# A nanobody against a Flavobacteriales outer membrane barrel

A phenylalanine on a loop of the target met the starting nanobody's framework, CDR2 and CDR3 at once, in a site rich in aromatic rings. The target was an outer membrane protein beta-barrel domain-containing protein from Flavobacteriales. Every structure and binding outcome here was computed, not measured.

Target: MKKRIIKTFCLCLLSLGISAQNKFKIALDAGYTYSVLNGNLSNQIDSKYSGRYGFGVNLAGEYMVWKTLFVTTGVSFLQKNYKYKRTGTHSGWYSDYTNNFLSFPLMVGGYILNNPHESKGVWIRIAGGMYSEYWLSRKFDGQYPVFGELQPNNTFPYVEVSDTYDFKKNENQLNRFGYGLQGQVQLGYSFKKFDVYGAYNYQYGLSDINLTNKDKAMKEALCSYMISVGVFYKFD

Starting nanobody: QVQLQESGGGLVQPGGSLRLSCAASGSVYFIINYGWYRQPPGKQREWVATIIRNGEKKYADSVKGRFAISRDNAKNTVYLQMNDLKPEDTAVYYCNALAPGGYSWGQGTQVTVSS

Backbone model:
């Protein structure tokens, strides 16, 4: 088994070495994200997760492997923000979460209209694969009821609270490492040395953000899309 | 998610003092408010005191000036100092905590003020 794995790995490396004569490009894009925590709230009274906007930046490399097919990888800074809120009579109760991630996609894809390495003009590409991510920081801003006597409206007064999550002091609660599936569609225009493009990326989280959750039905994972614009620079 | 354990209850003479403790464990980082409630014999549970993450404190009128709520963040413990105790303060005292997902309650500790 190890000999076959080593031979397969060597053949893949040799293919990349041979494909070093193929076209390569580097991309930088930036845009906005929209994220929501995908989870089961059936054990919570009058609760809802809502999506929130953030921003992101992608630095990616594309390596053409065969005809219109490519492999792409890189590093991204992504905000994956979301809201928790109560509904009904406690609708003043909410938490706005601001989460910053480093994301490391690995995808394969193809150009489905034109190849920008071979022609100028409009092109379309799609890609799919996986990402891994590291949770850089988490903040919350929220409004919460204060225990006490009811207000005349059968409500409690609210207090605003903001704080930053300390991963080091709370290392057994939230999972800093995450992973999931990623899909991409890009529409661009090729000039000779560079392209301009718009991109749609979707990340579907597979990993539970909670380390303490033992019930798979209660798994919580982040889902995000990003709409961005950027430039490719072609090396050839 | 958050577990709470009260302690410090007991029997005390009128005019005496007790200090209740509430130790929190589990997902304690996200606790926004701690509160003390009490349930007198044959009566509904009633609010006593609250301490908010920002340090603000609130008290029921019946205990103002006699009770003091405080917290020790290093120990994740909330205290209720009860002074000048009266027979009407006799109750089971409950600690609770609010976090962004709901409330947690302790099992309670008995306080009896009697001659």
């Amino acid at each position: 088994m190890k000999k076959r794995i080593i031979k397969t790995f060597c053949l893949c490396l040799l293919s990349l070495g041979i494909s070093a004569q193929n076209k390569f490009k580097i991309a930088l894009d930036a845009g906005y994200t929209y994220s929501v925590l995908n989870g089961n709230l059936s054990n919570q009274i009058d609760s809802k997760y809502s999506g929130r906007y953030g921003f992101g930046v992608n630095l990616a490399g594309e390596y053409m492997v065969w005809k219109t097919l490519f492999v792409t990888t890189g590093v991204s800074f992504l905000q994956k923000n979301y809201k928790y809120k109560r509904t009904g009579t406690h609708s003043g109760w909410y938490s706005d979460y601001t989460n910053n991630f480093l994301s490391f996609p690995l995808m394969v894809g193809g150009y489905i209209l034109n190849n920008p390495h071979e022609s100028k003009g409009v092109w379309i590409r799609i890609a799919g694969g996986m990402y891994s991510e590291y949770w850089l920081s988490r903040k919350f801003d929220g409004q919460y009821p204060v225990f006490g006597e009811l207000q005349p409206n059968n409500t409690f007064p609210y207090v605003e609270v903001s704080d930053t999550y300390d991963f080091k002091k709370n290392e057994n609660q939230l999972n800093r490492f995450g992973y999931g599936l990623q899909g991409q569609v890009q529409l661009g225009y090729s000039f000779k040395k560079f392209d301009v493009y718009g991109a749609y990326n979707y990340q579907y989280g597979l990993s539970d953000i909670n380390l303490t959750n033992k019930d798979k039905a209660m798994k919580e994972a982040l889902c995000s899309y990003m709409i961005s614009v950027g430039v490719f620079y072609k090396f050839d | 998610q958050v577990q709470l354990q009260e302690s410090g209850g007991g029997l005390v003479q009128p005019g005496g003092s007790l200090r209740l403790s509430c130790a929190a464990s589990g997902s304690v980082y996200f606790i926004i408010n701690y509160g003390w409630y009490r349930q007198p014999p044959g009566k509904q549970r009633e609010w006593v005191a609250t301490i908010i993450r920002n340090g603000e404190k609130k008290y029921a009128d019946s205990v103002k000036g006699r009770f003091a709520i405080s917290r020790d963040n290093a120990k994740n413990t909330v205290y209720l100092q009860m002074n000048d105790l009266k027979p009407e303060d006799t109750a089971v005292y409950y600690c609770n905590a609010l976090a962004p997902g709901g409330y947690s309650w302790g099992q309670g500790t008995q306080v009896t003020v009697s001659s």

Numbering is sequential along each chain, not an antibody scheme. Each round altered the best binder so far, called the working design. Swapped residues always belonged to the binder, and the residues they contacted to the target.

## Round 1

With threonine in place of Tyr29, predicted affinity trailed far behind the starting design's. This CDR1 tyrosine had rested against the target's Thr164, Tyr165 and Asn170 and hydrogen-bonded to the Thr164 backbone. The variant could not be placed reliably, perhaps because threonine was too small to cover that surface.

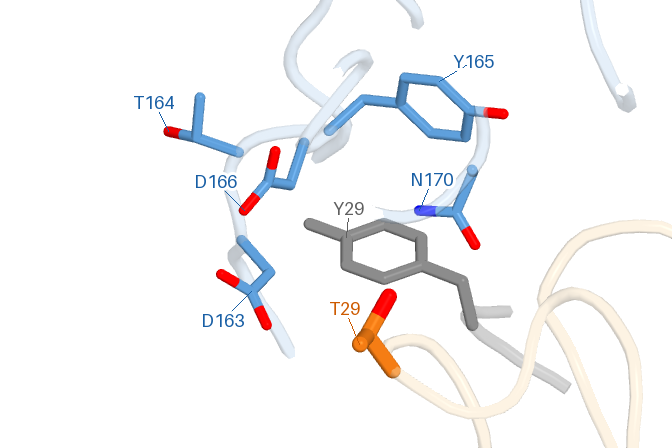
Threonine (orange) in place of Tyr29 (gray), with target Thr164, Tyr165 and Asn170 (blue). Dashes in these pictures mark polar contacts in a single prediction; a bond that most other predictions lack is treated as absent in the text.

## Round 2

Tyrosine in place of Arg53 was predicted to leave the nanobody far better able to bind. This CDR2 position gave up a salt bridge with target Asp163 and settled against Val161. Covering a hydrophobic side chain may have been worth more than the charge pair. The swap was kept.

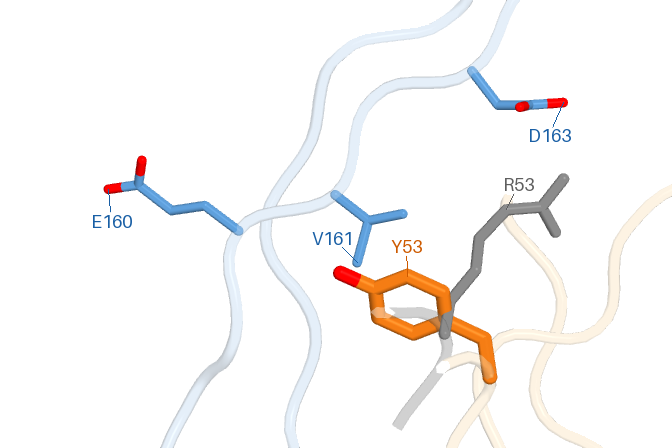
Tyrosine in place of Arg53, with target Glu160, Val161 and Asp163.

## Round 3

With asparagine in place of each of Gly26, Pro100 and Gly101, modelled binding was reduced. In CDR3, Asn100 retained proline's contacts and added a hydrogen bond to target Tyr97, while Asn101 reached Tyr84. In CDR1, Asn26 found no stable partner, and binder Tyr29 lost Phe140 and Tyr165, possibly outweighing those gains. The swaps were dropped.

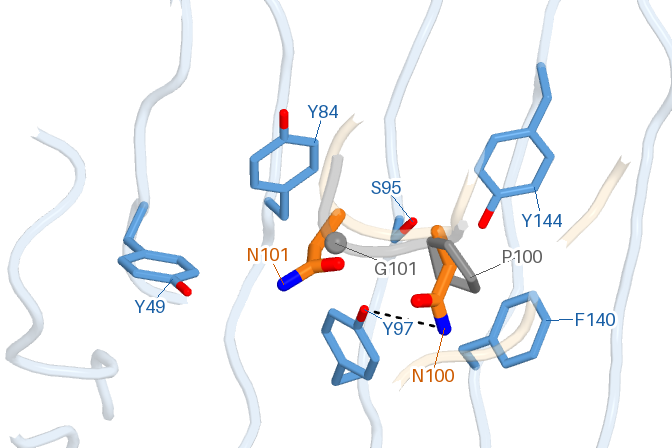
Asparagines in place of Pro100 and Gly101, with target Tyr84, Tyr97 and Tyr144.

## Round 4

Isoleucine in place of Gly26, with phenylalanine in place of both Tyr53 and Tyr103, made predicted binding weaker. Phe53 still met target Val161, and CDR3's Phe103 exchanged Gln44 and Arg86 for Phe147. A backbone hydrogen bond to target Gln173 passed from binder Val28 to Ile26. These trades revealed no clear cause, and none was kept.

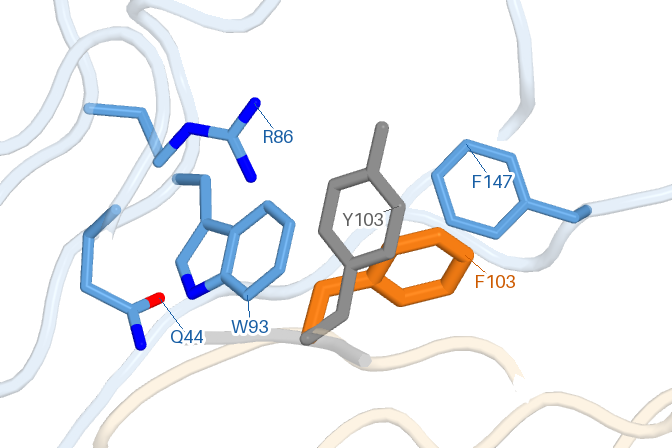
Phenylalanine in place of Tyr103, with target Gln44, Arg86, Trp93 and Phe147.

## Round 5

Phenylalanine in place of Tyr29, aspartate in place of Asn54 and leucine in place of Tyr103 together disfavored computed binding. Phe29 held the target's Phe140 and Tyr165 but lost polar Asn170 and Gln173. Leu103 stayed on Trp93, and position 54 remained off the interface. The working design stood.

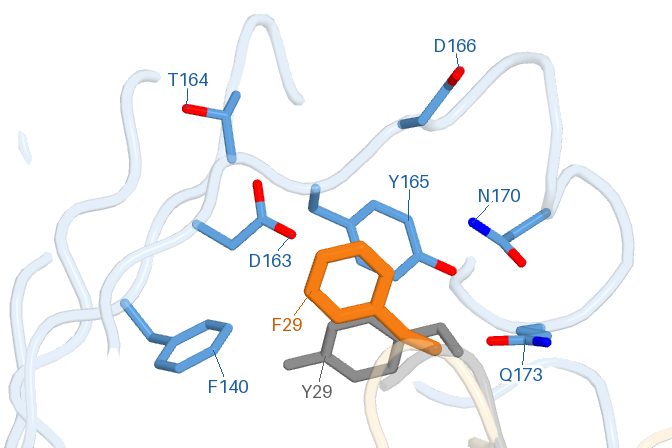
Phenylalanine in place of Tyr29, with target Phe140, Tyr165, Asn170 and Gln173.

## Round 6

With arginine in place of Tyr53 and phenylalanine in place of both Leu98 and Tyr103, the target was expected to be bound far worse. The salt bridge to target Asp163 returned, but binder Phe30 came away from Phe140 and Val161. Phe98 kept leucine's partners, while Phe103 touched only Phe147. The rejected set fitted round 2's preference for tyrosine at 53.

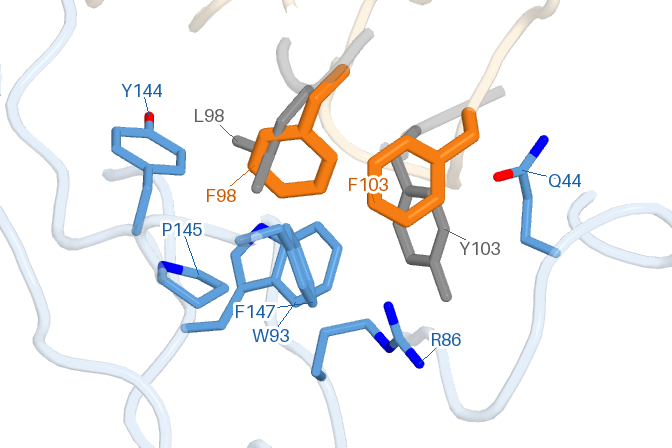
Phenylalanines in place of Leu98 and Tyr103, with target Trp93, Tyr144 and Phe147.

## Round 7

Leucine in place of Ile52, valine in place of Ala99, threonine in place of Gly102 and phenylalanine in place of Tyr103 gave a predicted affinity far below the working design's. Leu52 lost target Val146, suggesting that side-chain shape mattered there. Phe103 again lost Gln44 and Arg86, while positions 99 and 102 stayed marginal. All were discarded.

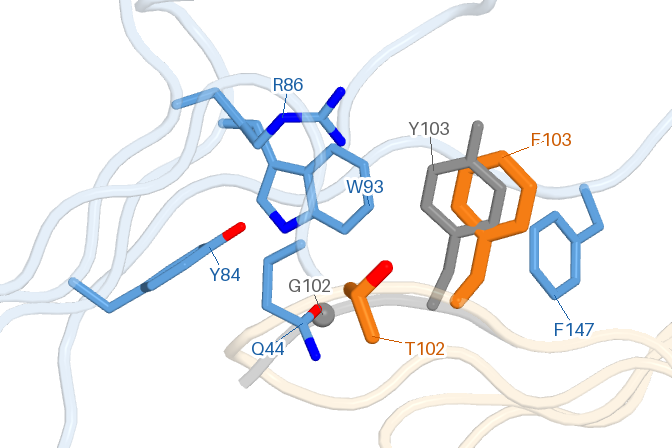
Phenylalanine in place of Tyr103 and threonine in place of Gly102, with target Gln44, Arg86 and Trp93.

## Round 8

Tryptophan in place of Phe30, leucine in place of Ile32, glycine in place of Tyr53 and isoleucine in place of Tyr103 were predicted to leave the nanobody far less able to bind. No dependable pose emerged, and nothing was kept. Binder Phe30, Ile32 and Tyr53 had all gathered around target Val161, so the swaps plausibly dismantled a hydrophobic cluster.

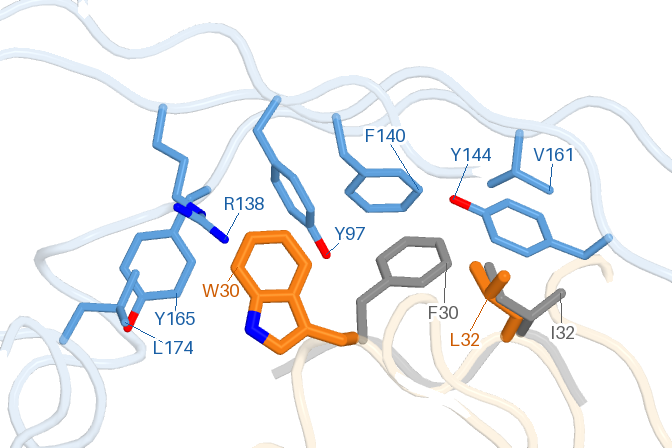
Tryptophan in place of Phe30 and leucine in place of Ile32, overlaid on the earlier pose, with target Phe140, Tyr144 and Val161.

## Round 9

With leucine in place of Ser27, arginine in place of Asn33, phenylalanine in place of Leu98 and glutamate in place of Gly102, modelled binding fell sharply. Asn33 had hydrogen-bonded to the target's Pro145 backbone, and Leu98 had nestled among Trp93, Tyr144, Pro145 and Phe147. Arginine's charge may have suited that nonpolar patch poorly, but the pose was too uncertain to tell. The variant was dropped.

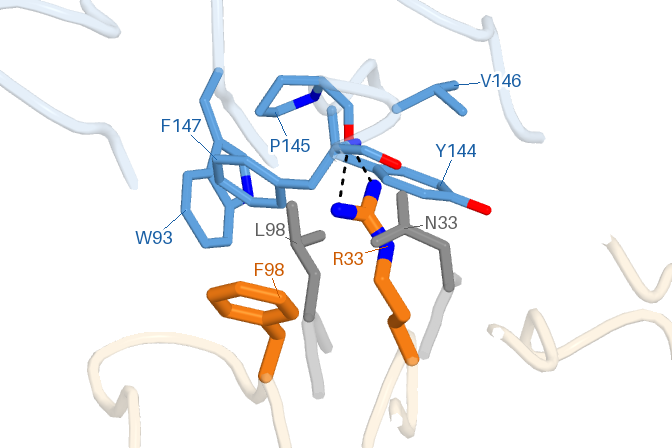
Phenylalanine in place of Leu98 and arginine in place of Asn33, with target Trp93, Pro145 and Phe147.

## Round 10

Methionine in place of Gly26, glutamate in place of Tyr53, proline in place of Ala99 and aspartate in place of Gly101 made predicted binding far weaker. The set was rejected and gave no trustworthy pose. Glu53 removed the ring beside target Val161 and might have repelled Asp163, while proline could have distorted CDR3.

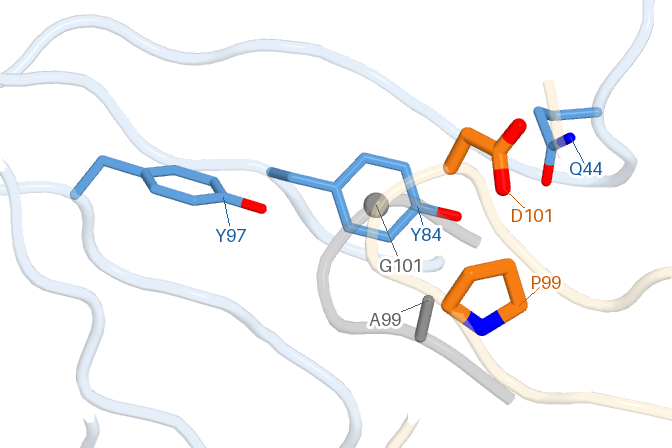
Aspartate in place of Gly101 and proline in place of Ala99, overlaid on the earlier pose, with target Gln44, Tyr84 and Tyr97.

## Round 11

Asparagine in place of Ser27, phenylalanine in place of Pro100 and glutamine in place of Tyr103 strongly disfavored computed binding. Pro100 had lain against the target's Phe140 and Tyr144, its backbone bonded to Ser95, and its rigidity may have shaped CDR3. The variant's placement was unreliable, and the working design stayed.

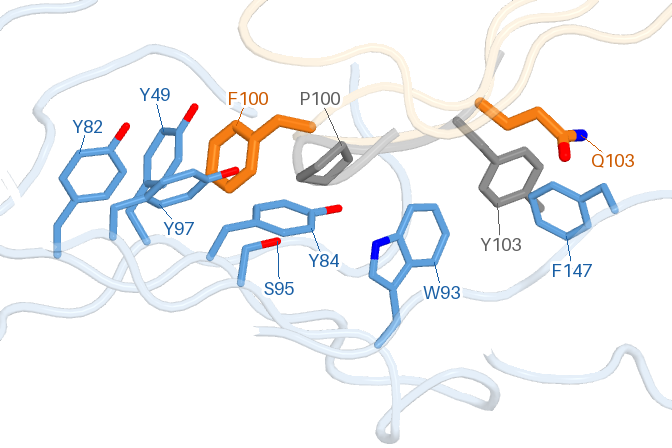
Phenylalanine in place of Pro100 and glutamine in place of Tyr103, with target Trp93, Ser95 and Tyr97.

## Round 12

With leucine in place of Tyr103, the target was expected to be bound about as well as before. Leucine preserved the backbone bond to target Gln44 and the contact with Trp93, trading Arg86 for Phe147. Tyrosine was retained, though its ring seemed dispensable. By inference, round 5's loss owed more to the other swaps, probably Phe29.

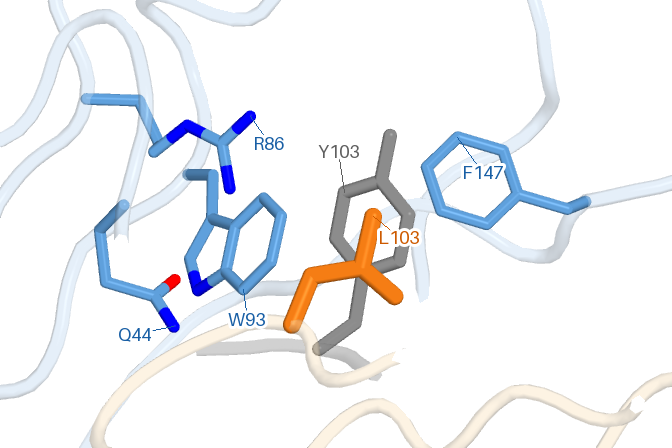
Leucine in place of Tyr103, with target Gln44, Arg86, Trp93 and Phe147.

## Round 13

Tryptophan in place of Asn33, aspartate in place of Asn54 and glutamate in place of Gly101 gave a predicted affinity exceeding the working design's. Trp33 kept the hydrogen bond to the target's Pro145 backbone and spread its ring over Val146 and Phe147. Where glycine had only grazed the target, Glu101 lay among Tyr49, Tyr84 and Tyr97, hydrogen-bonding to Tyr49 and Tyr97. Tyrosine hydroxyls suit a carboxylate, which may have offset the like charge of nearby target Glu220. Asp54 made no lasting contact. All three were carried forward, their separate contributions unresolved.

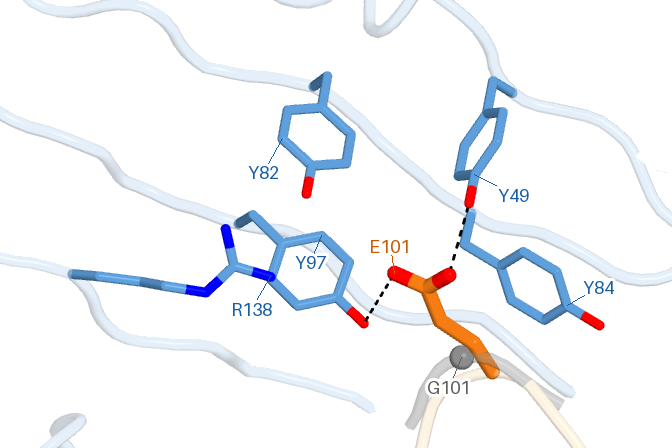
Glutamate in place of Gly101, with target Tyr49, Tyr84 and Tyr97.

## Round 14

Tryptophan in place of Tyr29, arginine in place of Lys58, leucine in place of Ala99 and glutamate in place of Gly102 were predicted to leave the nanobody better able to bind. Trp29's broader ring kept the target's Phe140, Tyr165 and Asn170 and also reached Tyr97. The other three remained peripheral, while binder Tyr53 gained a hydrogen bond to the Glu160 backbone. Trp29 was a plausible contributor, though untested alone. This became the working design.

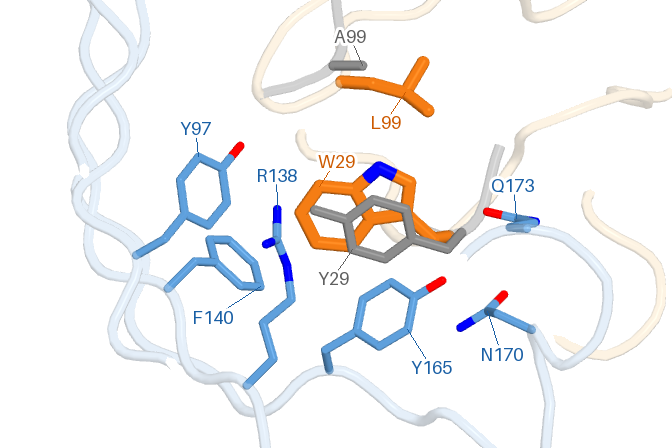
Tryptophan in place of Tyr29 and leucine in place of Ala99, with target Tyr97, Phe140 and Tyr165.

## Round 15

With phenylalanine in place of Ser27, histidine in place of Tyr53, serine in place of Leu99 and proline in place of Glu101, modelled binding declined. Pro101 lost the hydrogen bonds to the target's Tyr49, Tyr84 and Tyr97, and His53 lost the one to Glu160. Phe27's new contacts with Gln173 and Leu174 apparently could not compensate. The swaps were set aside.

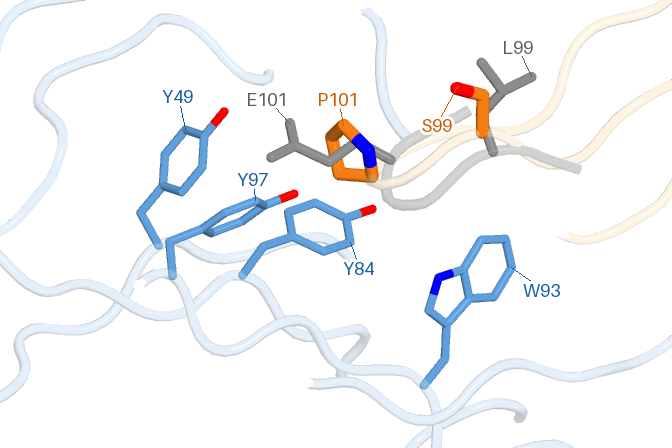
Proline in place of Glu101 and serine in place of Leu99, with target Tyr49, Tyr84, Trp93 and Tyr97.

## Round 16

Asparagine in place of Gly26, valine in place of Leu99 and phenylalanine in place of Pro100 made predicted binding far weaker. Phe100 still met the target's Phe140 and Tyr144 but lost its backbone bond to Ser95. Binder Trp29 left Tyr97, and Glu101 lost its bond to Tyr49, hinting at a shifted loop. Nothing was kept.

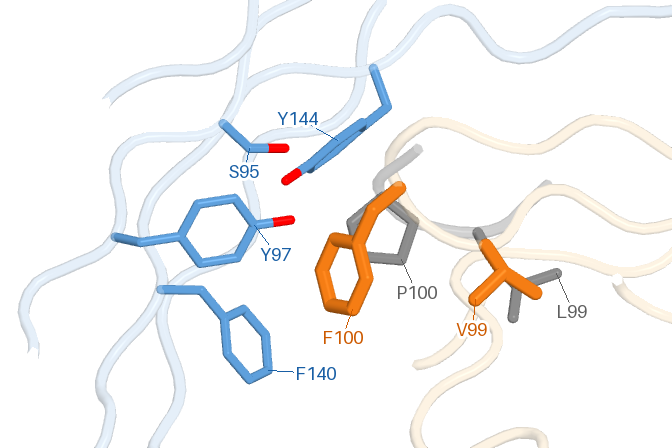
Phenylalanine in place of Pro100 and valine in place of Leu99, with target Ser95, Phe140 and Tyr144.

## What the target wanted

The round 14 design was the best overall, with a confidently modelled interface and far better predicted binding than the start.

Final nanobody: QVQLQESGGGLVQPGGSLRLSCAASGSVWFIIWYGWYRQPPGKQREWVATIIYDGEKRYADSVKGRFAISRDNAKNTVYLQMNDLKPEDTAVYYCNALLPEEYSWGQGTQVTVSS

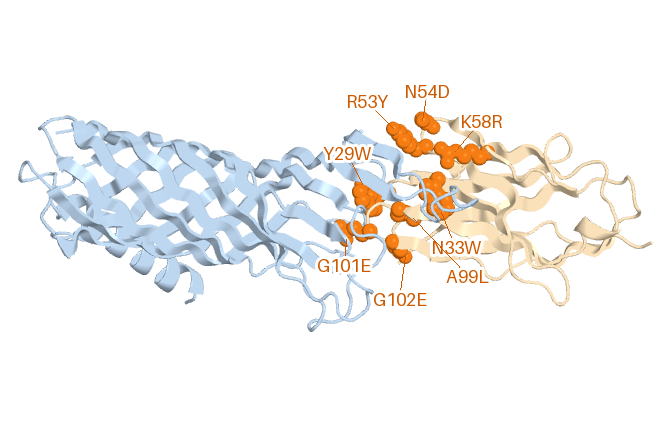
The final complex, with the target pale blue, the binder pale orange and side chains changed from the start as orange spheres.

The predictions favored large aromatics on the binder: tryptophan at 29 against target Phe140 and Tyr165, tryptophan at 33 over Val146 and Phe147, and tyrosine at 53 on Val161. Only the last was isolated as a gain. They also favored designs with glutamate at 101 among the target's tyrosines, supported by the binder's hydrophobic Phe30, Ile32, Trp47, Ile52, Leu98 and Pro100. Position 103 accepted tyrosine or leucine.

The predictions argued against a small residue at 29 or a charged one at 53. Replacing Phe30, Ile32, Ile52, Leu98 or Pro100, or putting phenylalanine at 103, always accompanied weaker predicted binding, although those swaps were only tested alongside others.